# Tuning an antibody against a Cro/CI family regulator

The antibody Fv covered a mostly helical surface of its target, a Cro/CI family transcriptional regulator from Gammaproteobacteria. There, an exposed phenylalanine and leucine lay beside basic residues, and a glycine turn led into a polar helix. All structures and binding outcomes here were computed, not measured.

Target: MNTKQLKRAIFLAGGQTNLAKQVGLSQPYIWNWLNRDRCVPAEFVIPVCKATDWEVTPNQLRPDIYPNQSDGIPTKKSGKAA

Starting design: VH: QVQLVQSGAEVKKPGSSVKVSCKASGGSVVGYAISWVRQAPGQGLEWMGWILSTLDAENYAQKFQGRVIITADESSNTAYMELNSLKSEDTAVYYCAKPENFNDENLLVHFNFALGIWGQGTMVTVSS VL: DIVLTQTPLSLPVSLGDQASISCRSSQSFLSSNGNDRLHWYLQKPGQSPKLLIYKVSNRFSGVPDRFSGSGSGTDFTLKISRVEAEDLGVYFCSQVGKPPRTTFGAGTKLELK

Backbone model:
Amino acid sequence: MNTKQLKRAIFLAGGQTNLAKQVGLSQPYIWNWLNRDRCVPAEFVIPVCKATDWEVTPNQLRPDIYPNQSDGIPTKKSGKAA
Amino acid sequence: QVQLVQSGAEVKKPGSSVKVSCKASGGSVVGYAISWVRQAPGQGLEWMGWILSTLDAENYAQKFQGRVIITADESSNTAYMELNSLKSEDTAVYYCAKPENFNDENLLVHFNFALGIWGQGTMVTVSS
Amino acid sequence: DIVLTQTPLSLPVSLGDQASISCRSSQSFLSSNGNDRLHWYLQKPGQSPKLLIYKVSNRFSGVPDRFSGSGSGTDFTLKISRVEAEDLGVYFCSQVGKPPRTTFGAGTKLELK
């Protein structure tokens, strides 16, 4: 997993605690993803991307699950294509 | 500890470009979330965008999208804001700034993006 | 886009007065974690802005306790319990959205009568 993209998502969300709250978890889960597991669980990929207003994409977090750049991104997402 | 020092004043013609520099001390500029804010004479503050180079993250205000390019250079420890297609309305003091409590190594801290460290400002004048 | 409306735009005071500055947003920007990223800055003449209050009510380092912030939803207030000469200048509120994009209010000039 590309930990740089998870770090980017954490930054955009305003820190580990802020991201955790946005995805319905506590901060230790985010810490474990970053430092222990070094991956975002499949079921949390979309919630994390939503928390960044799709600035971080499913392909960037889990290319093994979302192999194409637009995979998992809602159609008609205005203002987020760039 | 952390200081941001900006380049000197500039006078530009309409249609040209300006590139303002912001040199960091007390750390590596690429590890900071550097923001750019401008202030036209007698007017308020207007946010332009930010960059965090180590995470390939950037964001621009809609008003400046397509005209502003914010970059950072690790070797000179300097961030840059380039504004293209200048108009007289772009006459302003341009500030660089950064949040206080950012640390990109652990990301544990709560980031509020409040701008605690500011450069001294760079006057850019656009006139015929 | 969120618009921040500050009132008053000019606030003449005498030293020792209580001062109150309002910041109203055009829409709620409460983050999904329940925190308002609403900040206050002071810009003294000829100087860069300086952070005063962050997240509605938290005083930045070195800010005297005569400064207090409050509010929620769309209505926020900065209060100065006893104005001193060093407090004169222009006060700006700002908000930070998601992803982090900043909007500033137009400013309130605190000045002597």

Numbering runs sequentially along each chain. Antibody residues are marked VH or VL, and unmarked residues belong to the target. Each mutant was built on the best design so far, the incumbent.

## 1. VL Ser31 to Asp, VL Pro99 to Leu

VL Ser31 in CDR-L1 had no stable contact, and VL Pro99 in CDR-L3 only grazed Leu12 and Glu55. The mutant scored far above the start and became the incumbent. VL Asp31 hydrogen-bonded to Asn18, as did its next two neighbours, while VL Leu99 rested against Leu12, Thr52 and Glu55. Polar pairing, fuller packing or both may have helped.

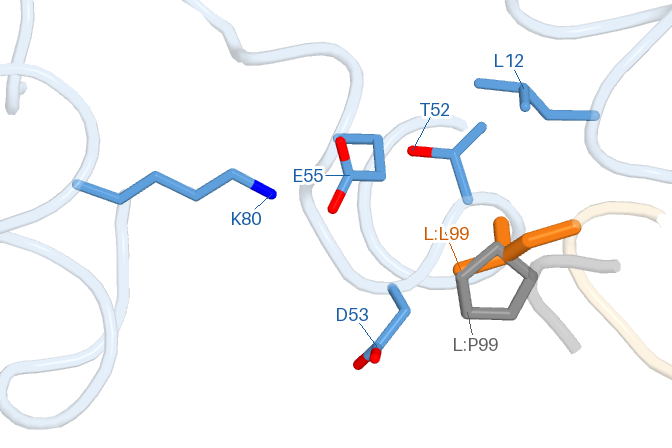
VL Pro99 to Leu near Leu12, Thr52 and Glu55, with the old side chain gray, the new orange and the target blue. These views use one predicted model apiece and draw its polar contacts as dashes; some don't hold up in repeat predictions, and the text doesn't count them.

## 2. VH Trp50 to Ile, VL Leu99 to Glu

VH Trp50 in CDR-H2 covered Phe11 and Leu12, and VL Leu99 also met Leu12. The pair was predicted to be severely damaging, and no reliable pose emerged. Removing a broad ring and placing a charge near Leu12 and acidic Glu55 were both plausible causes.

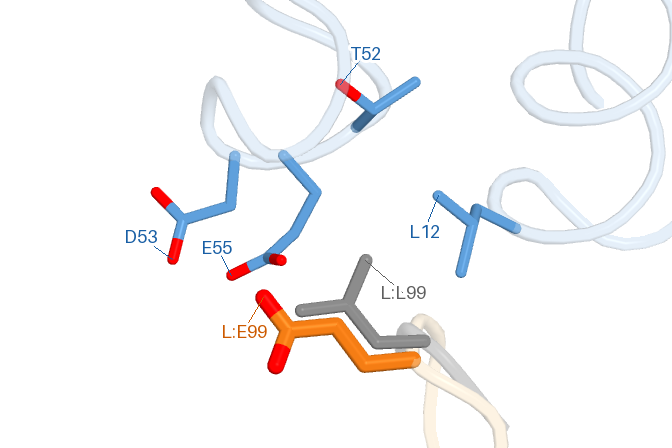
VL Leu99 to Glu, overlaid on the incumbent's pose near Leu12 and Glu55.

## 3. VH Phe102 to Tyr, VH Phe111 to Leu

Both CDR-H3 rings touched Phe11, and VH Phe111 also lay against Gly14. This mutant scored far below the incumbent and could not be placed confidently. An added hydroxyl or a lost ring may have disturbed the hydrophobic cluster.

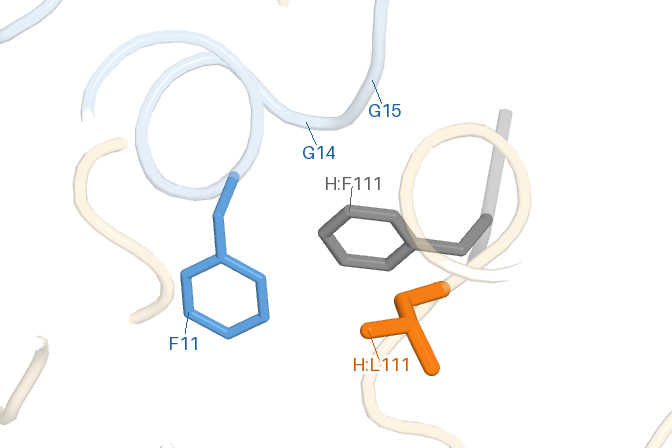
VH Phe111 to Leu, overlaid on the incumbent's pose near Phe11 and Gly14.

## 4. VH Leu108 to Met, VL Leu99 to Met

VH Leu108 in CDR-H3 held Gln16 through packing and a backbone hydrogen bond, while VL Leu99 met Leu12, Thr52 and Glu55. The result was a poorer predicted binder. VH Met108 kept the bond but leaned on Lys7 and Ile10, and VL Met99 retained the same partners. Methionine's flexibility may have carried a cost.

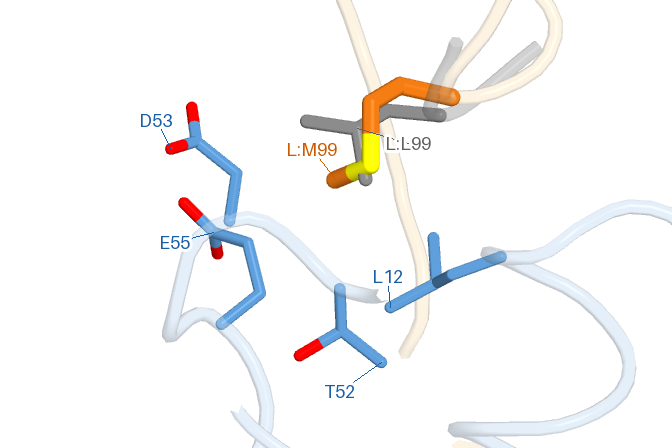
VL Leu99 to Met beside Leu12, Thr52 and Glu55.

## 5. VH Leu108 to Met, VH Phe111 to Trp

The leucine adjoined Gln16, and the phenylalanine spanned Phe11 and Gly14. Replacing them was predicted to impair binding greatly and left no dependable pose. Tryptophan may have been too bulky beside the glycine turn, though its effect was not isolated.

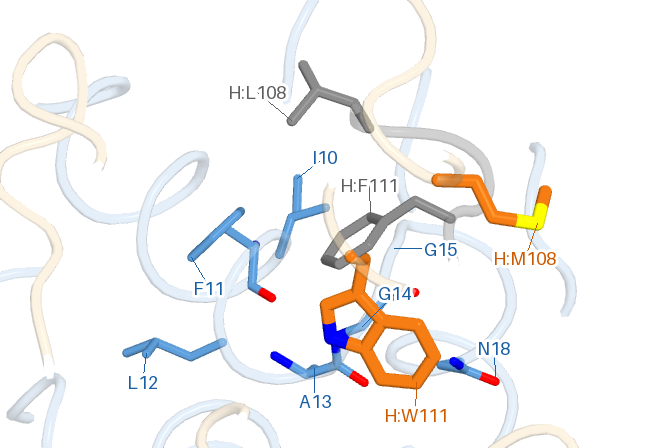
VH Phe111 to Trp and VH Leu108 to Met, overlaid on the incumbent's pose near Ile10, Phe11 and Gly14.

## 6. VH Trp50 to Val, VL Ser32 to Gln

VH Trp50 covered Phe11 and Leu12, while VL Ser32 bonded to the Asn18 backbone and touched Gln22. The mutant scored below the incumbent. VH Val50, probably too short, made no lasting contact, and VL Gln32 kept only Gln22.

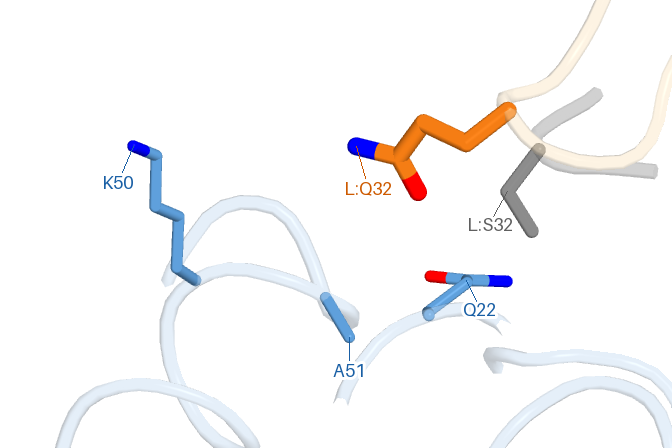
VL Ser32 to Gln near Gln22, with the incumbent overlaid on the mutant's pose.

## 7. VH His110 to Phe, VL Asn33 to Tyr

VH His110 skimmed Gly14 and Asn18, while VL Asn33 touched Thr17 and bonded through its backbone to Asn18. These mutations were predicted to impair binding. VH Phe110 stayed peripheral. VL Tyr33 added packing against Asn18, but VL Asp31 and VL Ser32 lost their bonds there, suggesting that the ring disrupted a polar network.

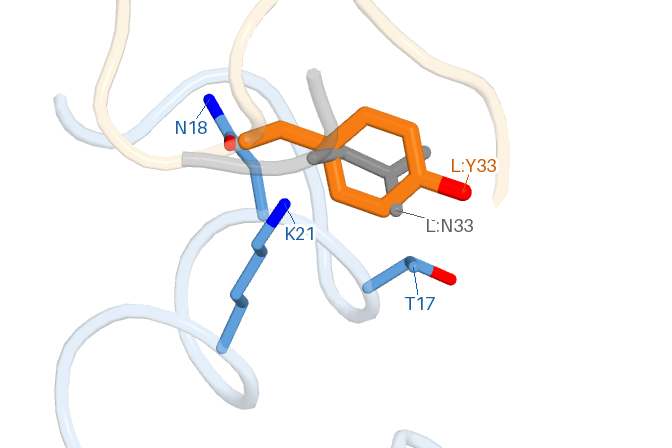
VL Asn33 to Tyr beside Thr17, Asn18 and Lys21.

## 8. VH Leu52 to Ser, VH Leu55 to Tyr

In CDR-H2, VH Leu52 touched Phe11 and VH Leu55 lay along Lys7 and Arg8. The mutant was a much poorer predicted binder. Both new residues met Phe11, but serine offered little hydrophobic surface, and tyrosine left the two basic residues. Either loss could have mattered.

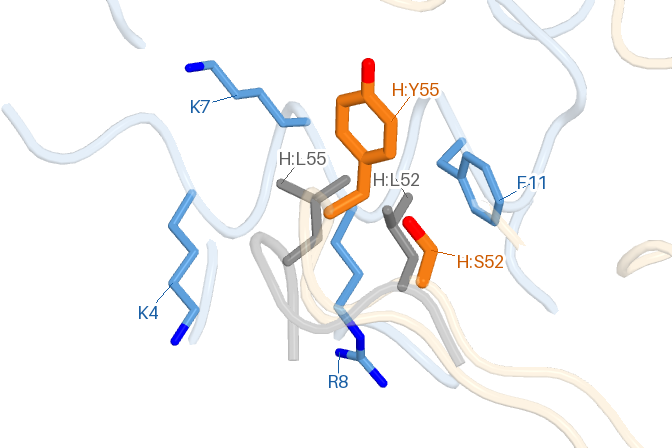
VH Leu55 to Tyr and VH Leu52 to Ser near Lys7, Arg8 and Phe11.

## 9. VH Leu55 to Phe, VH Phe113 to Asp

VH Leu55 rested on Lys7 and Arg8, and VH Phe113 in CDR-H3 on Phe11. The mutant scored far below the incumbent, with its pose uncertain. Burying a carboxylate against Phe11 was a likely penalty, although the larger VH Phe55 may also have fitted badly.

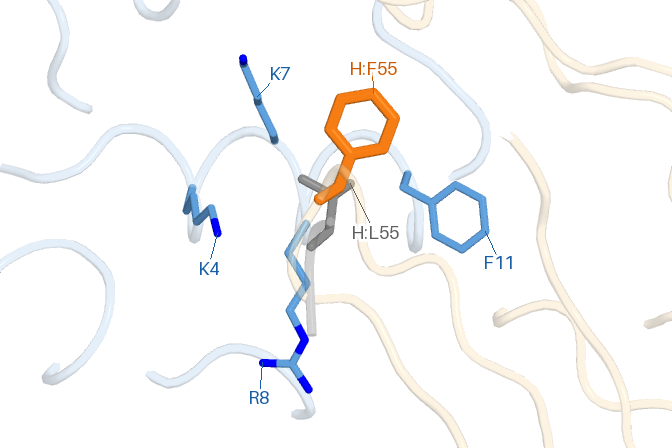
VH Leu55 to Phe near Lys7, Arg8 and Phe11.

## 10. VH Leu55 to Val, VH Leu108 to Phe

The first leucine contacted Lys7 and Arg8, the second Gln16. Together the mutations were predicted to be very damaging, and no convincing complex formed in the model. Valine may have fallen short of the aliphatic stems of the basic residues.

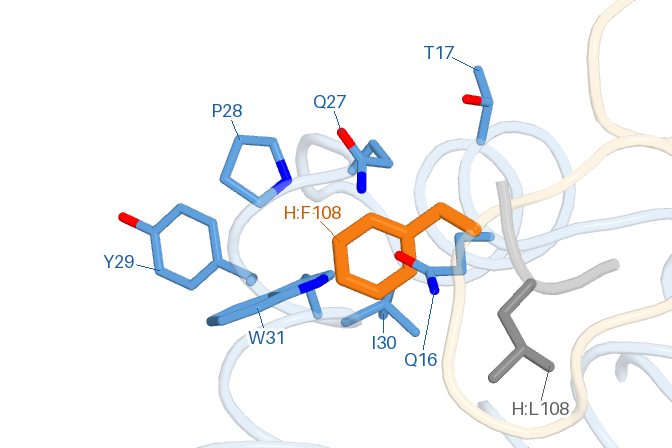
VH Leu108 to Phe, overlaid on the incumbent's pose near Gln16, Gln27 and Trp31.

## 11. VH Leu52 to Phe, VH Leu108 to Phe

These leucines touched Phe11 and Gln16, respectively. The pair was predicted to improve binding, and both mutations were carried forward. VH Phe52 met Phe11, while VH Phe102 and VH Leu107 lost contact with it. VH Phe108 kept its backbone bond to Gln16 and reached Lys7 and Ile10.

Aromatic packing may have helped, but methionine had reached the same partners in mutant 4, so reach alone was no explanation. VH Phe108 had also appeared in mutant 10, showing that the accompanying mutation mattered.

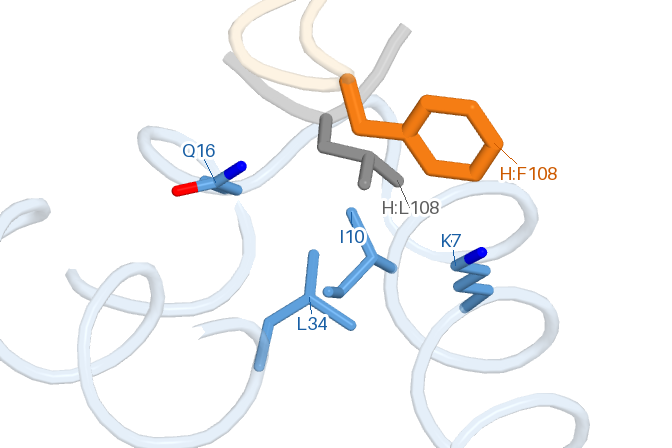
VH Leu108 to Phe beside Lys7, Ile10 and Gln16.

## 12. VH Val109 to Leu, VL Pro100 to Asn

VH Val109 only brushed Gly15, Gln16, Thr17 and Gln27, while VL Pro100 sat against Phe11 and Leu12. The mutant scored above the incumbent and replaced it. VH Leu109 formed backbone hydrogen bonds with Gln16 and Thr17 and nestled against Gln16 and Gln27. VL Asn100 bonded to the Phe11 backbone. These gains apparently outweighed lost contacts, including VL Leu99's with Glu55.

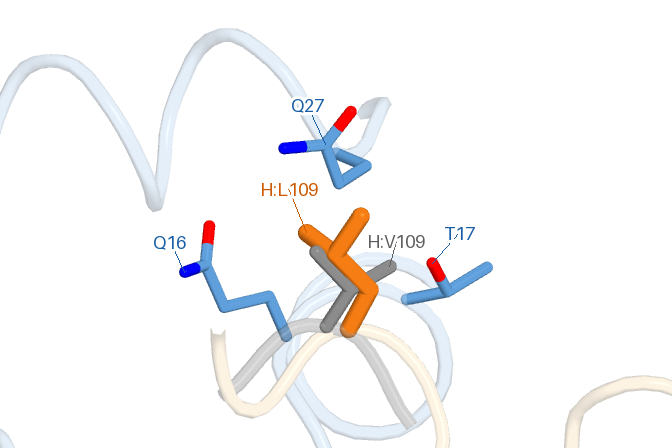
VH Val109 to Leu beside Gln16, Thr17 and Gln27.

## 13. VH Ala57 to Gln, VH Leu107 to His

VH Ala57 abutted Arg8 and Phe11, and the VH Leu107 backbone bonded to Gln16. This was a poorer predicted binder. VH Gln57 bonded to Arg8 and Glu55, and VH His107 reached Trp31 and Leu34. However, the glutamine also met Leu12 while VH Trp50 lost it, possibly an unfavorable exchange.

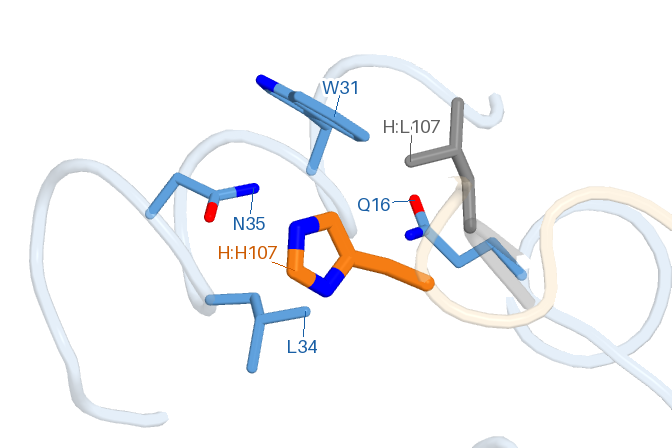
VH Leu107 to His near Gln16, Trp31 and Leu34.

## 14. VH Thr54 to Tyr, VL Arg37 to Lys

VH Thr54 scarcely reached Lys4, and VL Arg37 grazed Gly14. The changes were predicted to be damaging. VH Tyr54 bonded to Lys4 and Lys7, VL Lys37 stayed marginal, and VH Asp56 lost its packing against Lys4. The contacts did not clearly explain the decline.

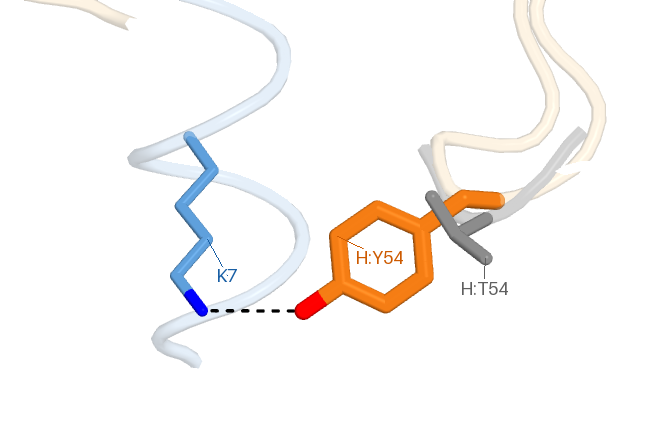
VH Thr54 to Tyr beside Lys7.

## 15. VH Leu107 to Pro, VH Phe111 to Trp

VH Leu107 bonded through its backbone to Gln16, while VH Phe111 covered Phe11 and shared a backbone bond with Gly14. The mutant scored far below the incumbent. VH Trp111 preserved those contacts, but VH Pro107 lost the Gln16 bond and VH Phe108 left Ile10. Proline may have distorted the loop, though tryptophan remained suspect after mutant 5.

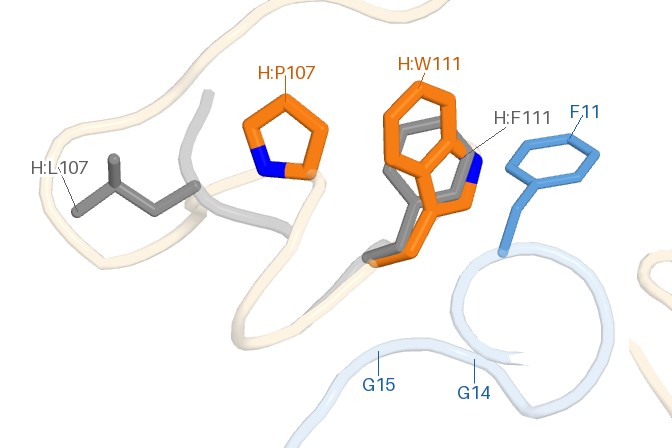
VH Phe111 to Trp and VH Leu107 to Pro near Phe11, Gly14 and Gly15.

## 16. VH Asp56 to Ile, VH Leu107 to Tyr

VH Asp56 formed a salt bridge with Lys4, and VH Leu107 held Gln16. The mutations were predicted to impair binding. VH Tyr107 kept that bond and added contacts with Lys7, Ile10 and Leu34, while VH Ile56 touched Lys4 without pairing its charge. Losing the bridge, plus some neighbouring CDR-H3 packing, probably outweighed the additions.

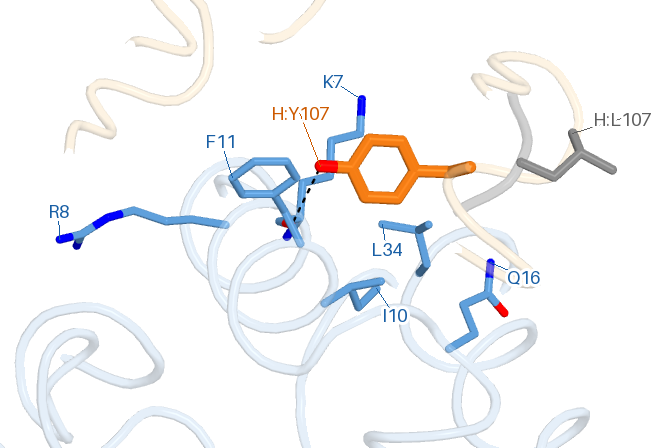
VH Leu107 to Tyr near Lys7, Ile10, Gln16 and Leu34.

## What the target wanted

Mutant 12 was the best design overall and a far better predicted binder than the start. It carried VH Phe52, VH Phe108, VH Leu109, VL Asp31, VL Leu99 and VL Asn100.

Final design: VH: QVQLVQSGAEVKKPGSSVKVSCKASGGSVVGYAISWVRQAPGQGLEWMGWIFSTLDAENYAQKFQGRVIITADESSNTAYMELNSLKSEDTAVYYCAKPENFNDENLFLHFNFALGIWGQGTMVTVSS VL: DIVLTQTPLSLPVSLGDQASISCRSSQSFLDSNGNDRLHWYLQKPGQSPKLLIYKVSNRFSGVPDRFSGSGSGTDFTLKISRVEAEDLGVYFCSQVGKLNRTTFGAGTKLELK

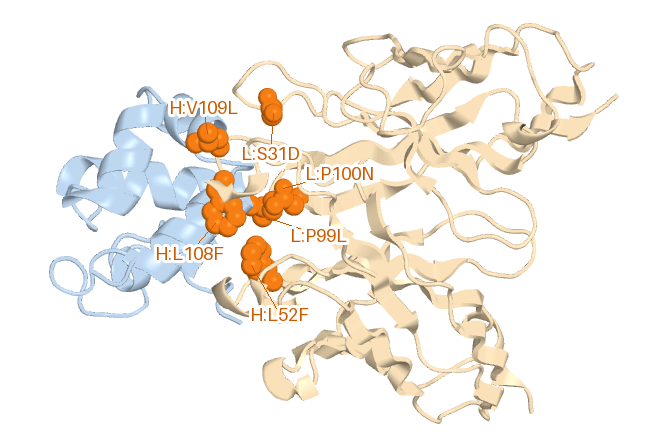
The final complex, with the target pale blue, the antibody pale orange and the mutated side chains as orange spheres.

Because mutations came in pairs, individual preferences remained inferences. The predictions favored an aromatic enclosure for Phe11, built from VH Trp50, VH Phe52, VH Phe111 and VH Phe113. Around it, they favored leucines at VH 55 and VL 99 for the Lys7 and Arg8 stems and for Leu12, a small residue at VH 57, and an acid at VH 56 facing Lys4.

Along the polar helix, they favored backbone hydrogen bonds from VH 107 to 109 toward Gln16 and Thr17, with hydrophobic side chains at VH 108 and 109, and compact polar residues at VL 31 to 33 around Asn18. They disfavored mutants that shrank or charged the hydrophobic core, replaced VH Leu55 or VH Phe111, put proline at VH 107, or gained peripheral contacts at the expense of established ones.